Scientist: What makes this patch of ThiS, the bacterial sulfur carrier protein, awkward to bind? I see greasy valines and isoleucines on its strands, but glutamates sit among them and arginines lie nearby.

Colleague: That mixture is the problem. A binder has to cover the greasy surface closely while giving the charged and polar groups suitable partners. Everything we discuss, structures and outcomes alike, is computed by a structure prediction model; no experiment has tested any of it.

Scientist: Then here are the sequences, each numbered straight along its chain.
Target, ThiS: MISLTVNGRNLQFDEELSGSQLLEKLDRNAKTLVIEHNGKIIPVAEFLESMVRDGDELELVTLVGGG
Starting nanobody: QVQLQESGGGLVQAGGSLRLSCAASGSVISRSSTTWYRQAPGKQREWVATMFRSGNVYYASSVEGRFTLSRDNAKNTVYLQMNSLKPEDTAVYYCNLLLDDKHYWGQGTQVTVSS

Modelled complex:
Amino acid sequence: MISLTVNGRNLQFDEELSGSQLLEKLDRNAKTLVIEHNGKIIPVAEFLESMVRDGDELELVTLVGGG
Amino acid sequence: QVQLQESGGGLVQAGGSLRLSCAASGSVISRSSTTWYRQAPGKQREWVATMFRSGNVYYASSVEGRFTLSRDNAKNTVYLQMNSLKPEDTAVYYCNLLLDDKHYWGQGTQVTVSS
Repeated sequence: MISLTVNGRNLQFDEELSGSQLLEKLDRNAKTLVIEHNGKIIPVAEFLESMVRDGDELELVTLVGGG
Repeated sequence: QVQLQESGGGLVQAGGSLRLSCAASGSVISRSSTTWYRQAPGKQREWVATMFRSGNVYYASSVEGRFTLSRDNAKNTVYLQMNSLKPEDTAVYYCNLLLDDKHYWGQGTQVTVSS
């Protein structure tokens, strides 16, 4: 069981997951996002391959018209 | 209902500077992400820069080093400082605010850079 903060909201998952698995579960399109992970801005490609762990803070900003 | 008003656009010579403002109704800037877009005639809307709720900013490569996005939470306003302007920066600039998974838009402000 892990707890994440995504855009200021607390979400729970059964286990640690990759960035790609998280976006899939949240029904988010990676091509339309800019991402801050634990206070760091990271490229989407890097995020997709990273692991998301208990206590992580994520800001997922959807770009409109640009994706 | 959040309302956004862009201002500060105008005509400027190449190499010049402008500062755009995006003023929001209500005390929402500190709790939201703000994104600037631009759209030149006949082109698709282009992402310019995003300020996350943390205050960290991510810029498009075409403007990095020339544009600076900042905010004044007390005035509930976001600023886009545009330096070293080029004719290709000519566009209508739009402010977008993302709050609680909802997007709010201003009407846009025209920036024209003459050669």
How does the starting binder sit on the target?

Colleague: F52 in the binder's CDR2 lies at the center, against the target's V34, I35, E36, I41, E59 and V61. Around it, R53 forms a salt bridge with the target's E59, S54 and N56 hydrogen-bond to E36, and Y58 covers V34 and I41. From CDR3, L98 meets V61, H103 meets V64, and D101 pairs with R9 and R28. That is our first template.

Scientist: Is F52Y + N56M, both in CDR2, harmful or helpful to the complex with the target?

Colleague: Harmful, by a wide margin in the predictions, so the template stays. N56 had hydrogen bonds to the target's E36 and the backbone of G39, plus contact with I41. Methionine's side chain cannot replace those hydrogen bonds, which may be part of the trouble. The variant's modelled pose is too uncertain to read contacts from, and the pair doesn't show which mutation does the damage.

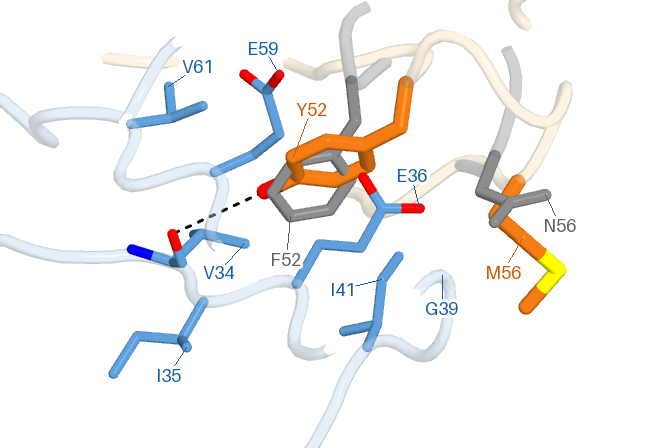
F52Y + N56M, old side chains gray and new ones orange, near target residues V34, I35, E36, G39, I41, E59 and V61 in blue. The close-ups each come from a single predicted structure, whose polar contacts are dashed; a bond that most other predictions lack is treated as absent in the text.

Scientist: Tell me if Y58L, at the end of CDR2, compromises binding.

Colleague: It doesn't; predicted binding improves, and L58 joins the template. Y58 lay against the target's V34 and I41, and L58 touches the same two residues. My inference is that a purely greasy side chain suits these aliphatic neighbors better than one carrying a hydroxyl. This is a single mutation, so the gain belongs to it.

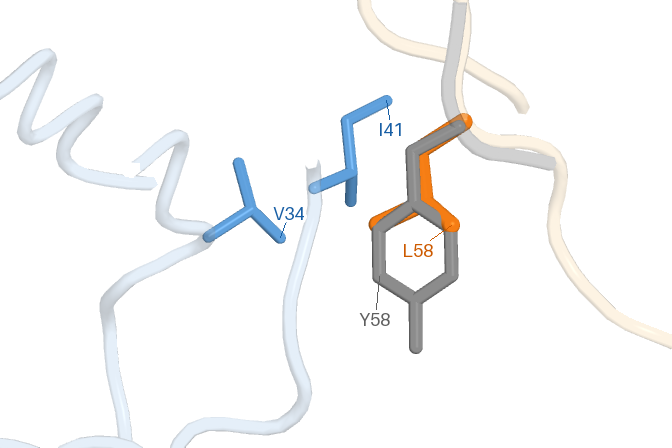
Y58L beside target residues V34 and I41.

Scientist: Would you please tell me where the V57A + L98F variant, one mutation in CDR2 and one in CDR3, stands relative to the template in terms of binding the target?

Colleague: Ahead of it, as predicted, so A57 and F98 are both carried forward. Residue 57 has only marginal contact with the target's I41 before and after. At 98, leucine met V61, while phenylalanine reaches V61 and T62. H103 also gains a hydrogen bond to the backbone of T62. The larger side chain at 98 plausibly helps by covering more surface, but the two mutations arrive together and the credit can't be divided.

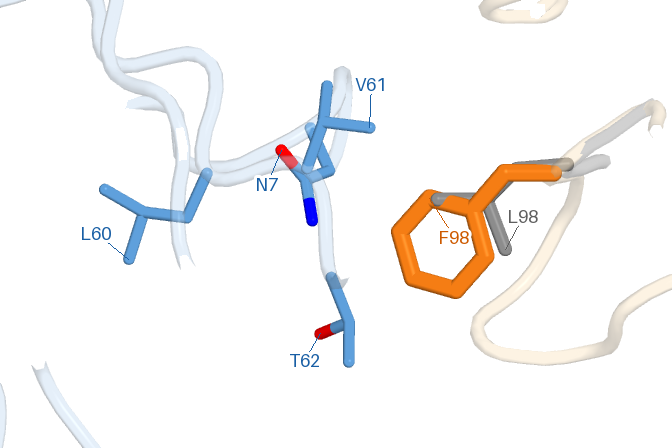
L98F, with target residues N7, L60, V61 and T62.

Scientist: How would T35L + R53H, in CDR1 and CDR2, change the binder's engagement with the target?

Colleague: It weakens predicted engagement, and the template is kept. R53 had a salt bridge with the target's E59. H53 keeps only a hydrogen bond from its own backbone to E59, so its side chain no longer supplies that link. Elsewhere there are gains: L35 settles against V61, and the binder's S33 hydrogen-bonds to E59. They don't make up the difference. Losing arginine's dependable positive charge beside a glutamate is a likely reason, though T35L could contribute.

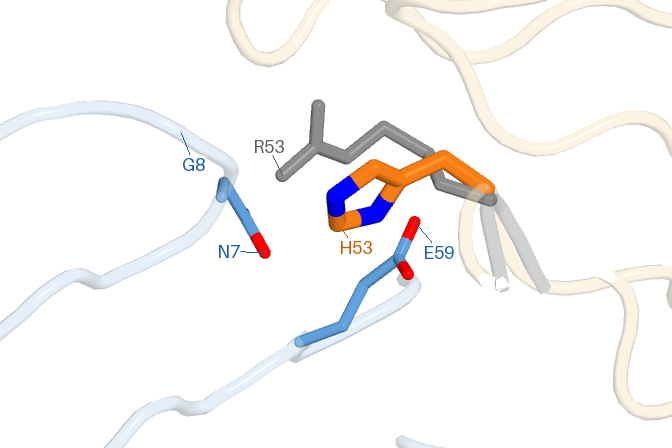
R53H, with target residues N7, G8 and E59.

Scientist: Does A57L + F98S make this binder a weaker binder of the target?

Colleague: Yes, much weaker by prediction, so A57 and F98 remain. F98 covered the target's V61 and T62; S98 has no lasting contact with the target, and H103 loses its hydrogen bond to the T62 backbone. Serine is probably too small and polar to replace the ring. L57 still only grazes I41, so its share of the loss is unclear.

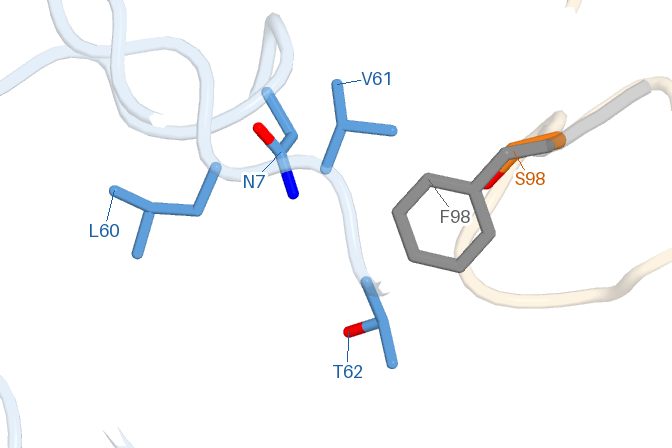
F98S, with target residues N7, L60, V61 and T62.

Scientist: Verdict on S30G + K102I, in CDR1 and CDR3?

Colleague: Neutral in the predictions, and neither is adopted. Neither position holds on to the target before or after the change, which fits a flat result. F98 does lose its contact with the target's T62 while keeping V61, so that extra contact may matter little by itself.

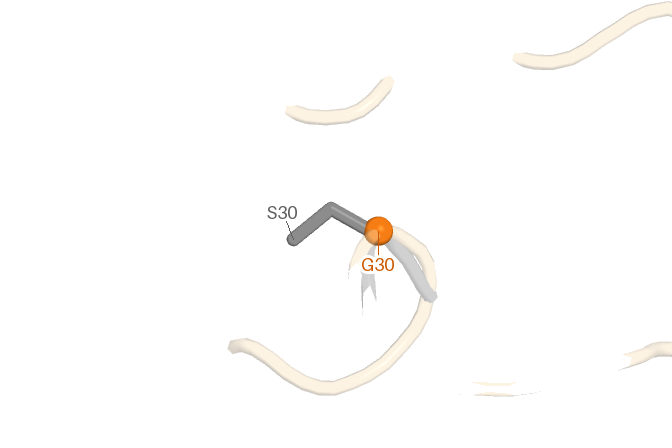
S30G, with no target residue close enough to be drawn.

Scientist: Is F52W + F98L harmful or helpful to the complex with the target?

Colleague: Harmful, and severely so in the predictions; the template doesn't change. No reliable pose emerges, so the new contacts are unknown. F98L only restores the starting residue, which held the target's V61 acceptably before. That shifts suspicion toward W52, whose larger ring system may not fit where F52 meets six target residues. The pair alone can't prove it.

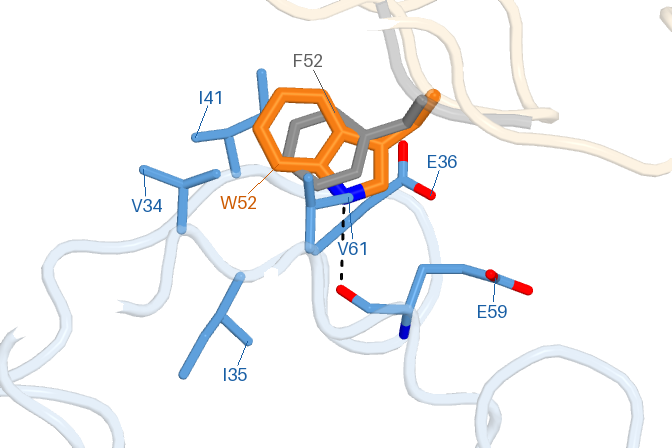
F52W, with target residues V34, I35, E36, I41, E59 and V61.

Scientist: Tell me if A57L + L58Y compromises binding.

Colleague: Yes, predicted binding is badly compromised, and A57 and L58 stay. Y58 is the starting residue again, and it touches the target's V34 and I41 just as L58 does. L57 still makes only slight contact with I41. The binder's Y37 gains contact with L63, while F98 loses T62. Those modest shifts don't explain so large a drop, and the mutations can't be separated here.

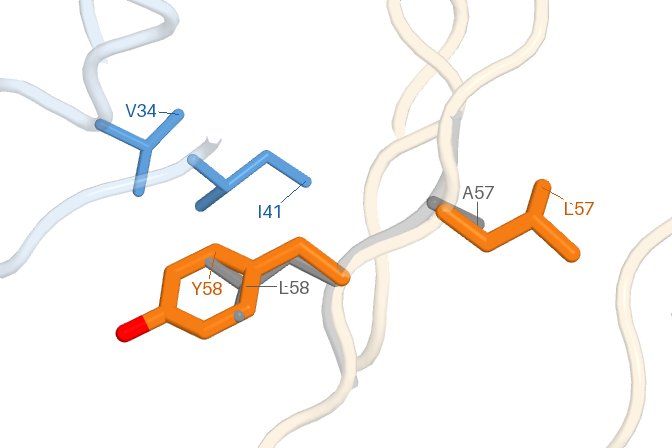
A57L + L58Y, with target residues V34 and I41.

Scientist: Would you please tell me where S30G alone stands relative to the template in terms of binding the target?

Colleague: Level with it, by prediction, and S30 is retained. Neither serine nor glycine has a lasting contact with the target here. Position 30 appears to lie outside the working interface, so trimming its side chain costs nothing visible.

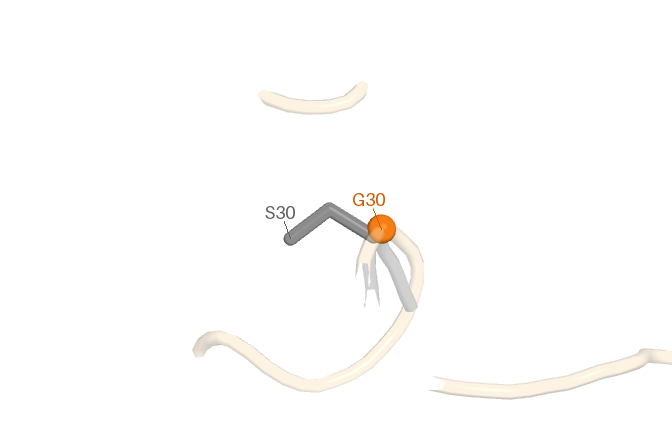
S30G as a single mutation, again with no target residue near enough to be drawn.

Scientist: How would F52R + R53P change the binder's engagement with the target?

Colleague: It weakens predicted engagement drastically, so F52 and R53 stay. The first mutation puts a charge where an aromatic ring met the target's V34, I35, I41 and V61. The second removes the arginine that paired with E59. Either could plausibly hurt, but they come together, and the variant's pose is too doubtful to show what replaces the old contacts.

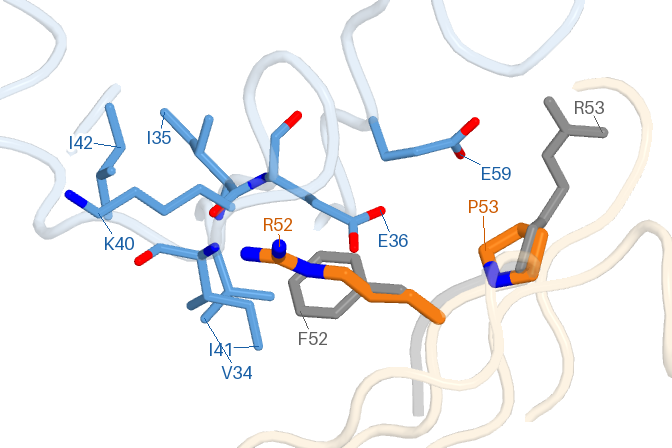
F52R + R53P laid onto the earlier design's pose, with target residues V34, I35, E36, K40, I41, I42 and E59.

Scientist: Does F52W + S54K make this binder a weaker binder of the target?

Colleague: Yes, far weaker in the predictions, and the template holds. S54 hydrogen-bonded to the target's E36. A lysine there might look attractive beside an acidic residue, but any such benefit fails to rescue this variant. Tryptophan at 52 has now featured in two large losses with different partners, which strengthens the case that it is too big, without isolating it. The pose is again unreliable.

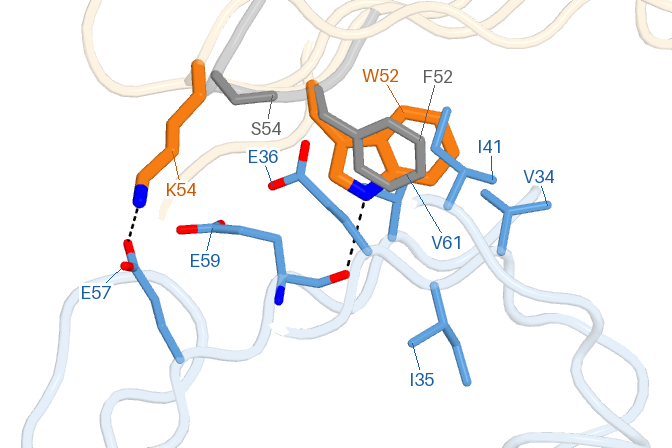
F52W + S54K, with target residues V34, I35, E36, I41, E57, E59 and V61.

Scientist: Verdict on H103S, in CDR3?

Colleague: Strongly detrimental, as predicted, so H103 stays. The histidine hydrogen-bonded to the backbone of the target's T62 and lay against V64. The serine only grazes V64, and the hydrogen bond is gone. Its smaller side chain probably can't cover the same surface. With one mutation, the loss is plainly tied to this position.

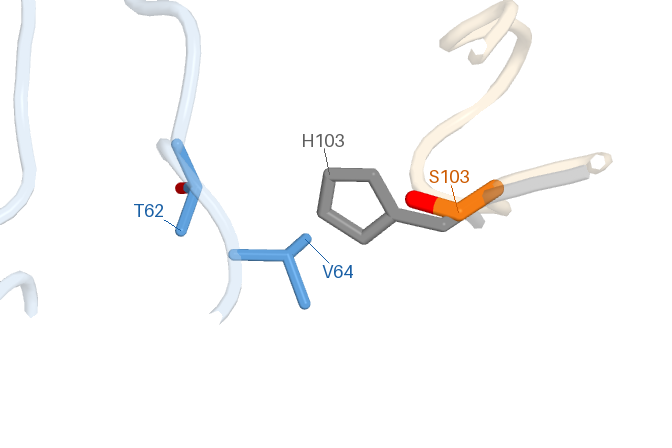
H103S, with target residues T62 and V64.

Scientist: Is F52N harmful or helpful to the complex with the target?

Colleague: Harmful, and heavily so by prediction; F52 is kept. This time nothing else changes. Asparagine is smaller and polar, a poor substitute for a ring among the target's V34, I35, I41 and V61. The modelled pose is not dependable enough to say which contacts survive.

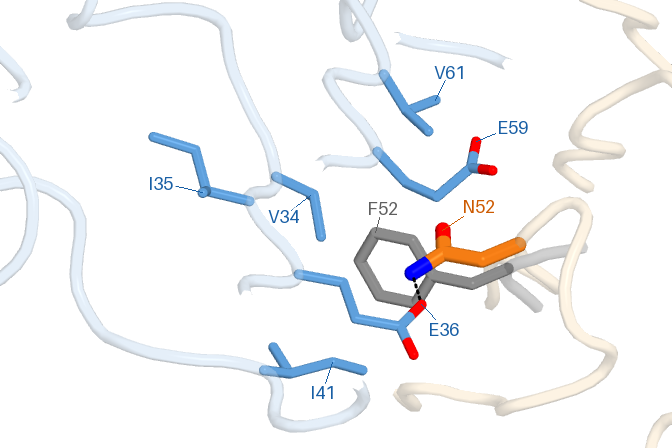
F52N, with target residues V34, I35, E36, I41, E59 and V61.

Scientist: Tell me if S32G + S33A, both in CDR1, compromises binding.

Colleague: It doesn't; predicted binding strengthens, and G32 and A33 enter the template. Residue 32 has no lasting contact with the target either way. S33 sat against V61, and A33 still does. Removing a hydroxyl beside a greasy valine may help, though G32 could share the credit. H103 loses its hydrogen bond to the T62 backbone, yet the variant still comes out ahead, so that bond seems dispensable here.

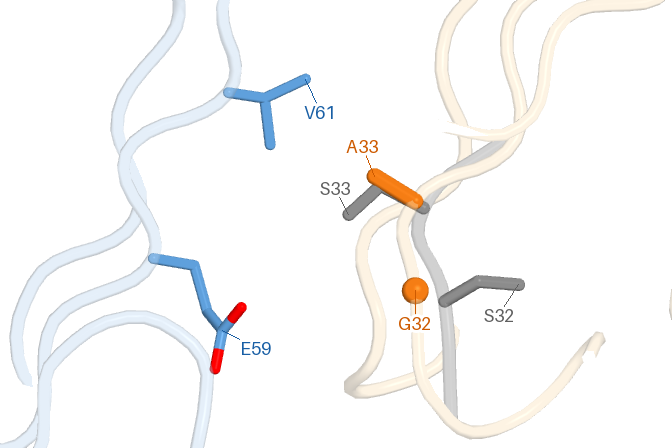
S32G + S33A, with target residues E59 and V61.

Scientist: Would you please tell me where the S54G variant stands relative to the template in terms of binding the target?

Colleague: Level with it in the predictions, so S54 stays. The serine's hydrogen bond to the target's E36 disappears, and glycine puts nothing in its place. N56 also hydrogen-bonds to E36, which may be why the loss goes unnoticed.

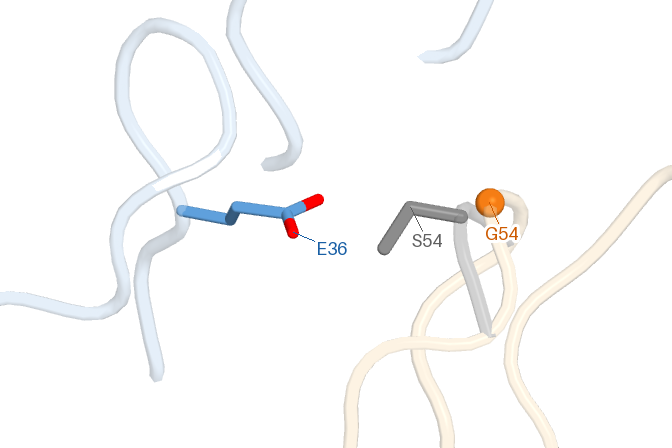
S54G, with target residue E36.

Scientist: How would A33S + F52L change the binder's engagement with the target?

Colleague: It weakens predicted engagement greatly, and A33 and F52 are retained. S33 still meets the target's V61. L52 keeps E36, I41 and V61 but loses V34, I35 and E59, and N56 lets go of I41. Leucine is greasy, but it is smaller than phenylalanine and probably leaves part of the surface uncovered. Restoring S33 may add to the loss.

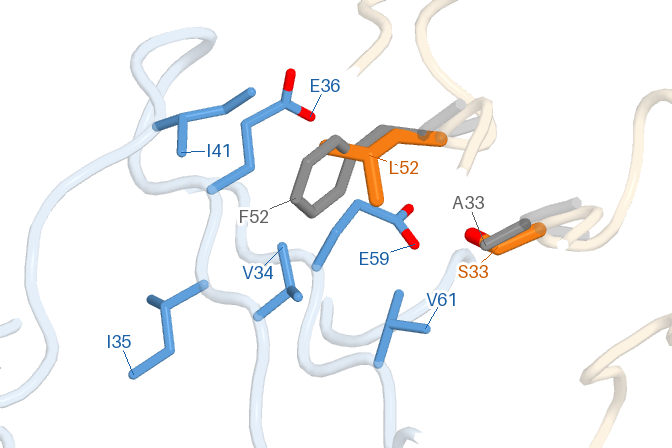
A33S + F52L, with target residues V34, I35, E36, I41, E59 and V61.

Scientist: Does N56Q + L58F make this binder a weaker binder of the target?

Colleague: Yes, weaker by prediction, though not a collapse; N56 and L58 stay. Q56 keeps the hydrogen bonds to the target's E36 and the G39 backbone, and still touches I41. F58 still covers V34 and I41. The contacts therefore don't explain the loss. Both new side chains are larger, so crowding is possible, but that is a guess.

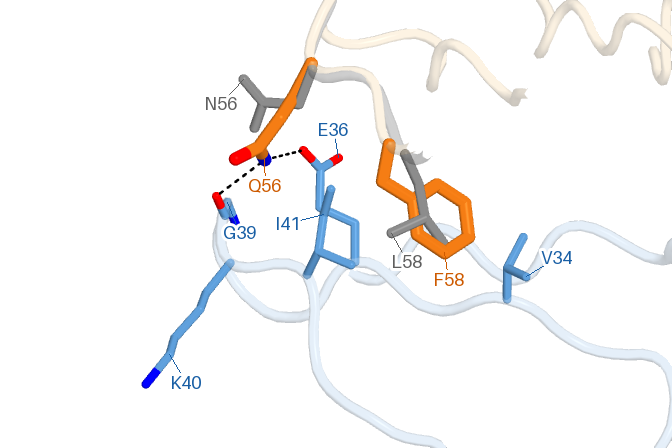
N56Q + L58F, with target residues V34, E36, G39, K40 and I41.

Scientist: Verdict on F52Y + S54G?

Colleague: Neutral in the predictions, and neither mutation is adopted. Y52 keeps all six of F52's target contacts and adds a hydrogen bond to the backbone of I35. G54 gives up the bond to E36, as it did alone without penalty. Tyrosine therefore looks tolerable at 52, probably because it keeps the aromatic ring. That makes N56M the likelier culprit in the earlier F52Y pair, although the template has changed since.

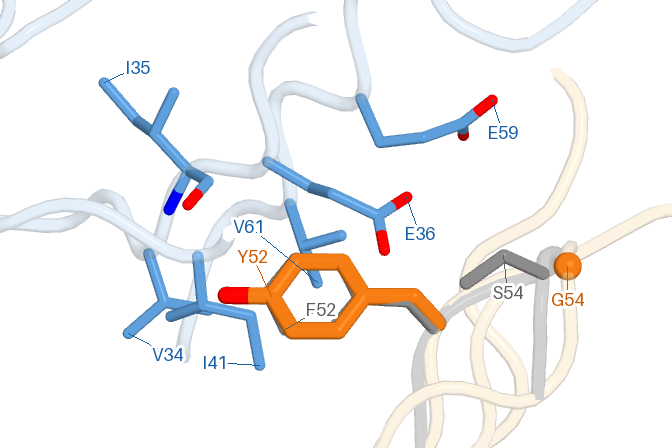
F52Y + S54G, with target residues V34, I35, E36, I41, E59 and V61.

Scientist: Is H103V harmful or helpful to the complex with the target?

Colleague: Harmful, by a large predicted margin, so H103 remains. In this template the histidine lies against the target's T62 and V64; valine only brushes V64. Being greasy is evidently not enough. Like serine, valine is smaller than histidine and probably covers too little.

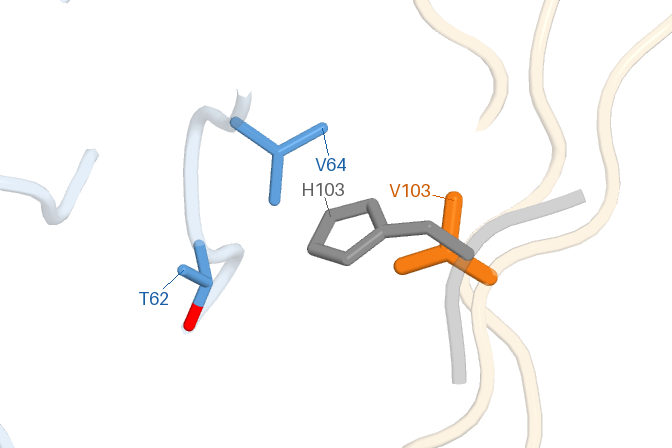
H103V, with target residues T62 and V64.

Scientist: Which design does that leave as the best, and what does it carry?

Colleague: The template from the S32G + S33A variant. Relative to the start it has S32G, S33A, V57A, Y58L and L98F, and it is predicted to be far better than the starting binder.
Best design: QVQLQESGGGLVQAGGSLRLSCAASGSVISRGATTWYRQAPGKQREWVATMFRSGNALYASSVEGRFTLSRDNAKNTVYLQMNSLKPEDTAVYYCNLFLDDKHYWGQGTQVTVSS

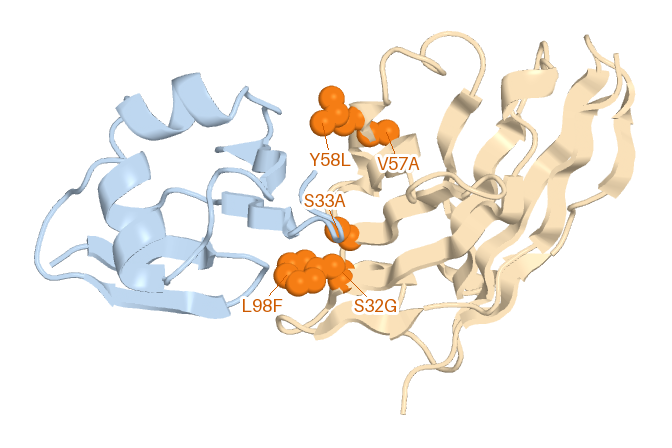
The whole final complex, target pale blue and binder pale orange, with the side chains that differ from the start as orange spheres.

Scientist: So what does this target want from a binder?

Colleague: The predictions favor an aromatic ring of the right size at 52, over the target's V34, I35, I41 and V61. Phenylalanine works and tyrosine looks tolerable. Asparagine fails alone, and the variants with tryptophan, arginine or leucine all fall sharply, though each has a second mutation.

Scientist: And around that center?

Colleague: Leucine is favored at 58, against V34 and I41; tyrosine is worse there, and phenylalanine is doubtful. At 98, phenylalanine over V61 is the best supported choice, while serine is one to avoid. At 103, keep histidine near T62 and V64, since serine and valine both fail alone. Small residues look suitable at 33 and 57, with less certainty because those changes always come in pairs.

Scientist: What about the charged and polar groups?

Colleague: Keep R53 opposite E59, and N56 for E36 and the G39 backbone, though their replacements were only tried in pairs. The binder's D100 and D101 pair with the target's R9 and R28 in the final model, which makes chemical sense but remains untested by mutation. S54 can lose its hydrogen bond at no predicted cost, and S30 looks free to change. The broad lesson is to fit the greasy center closely, match the charges around it, and not assume that every extra contact or hydrogen bond improves predicted binding.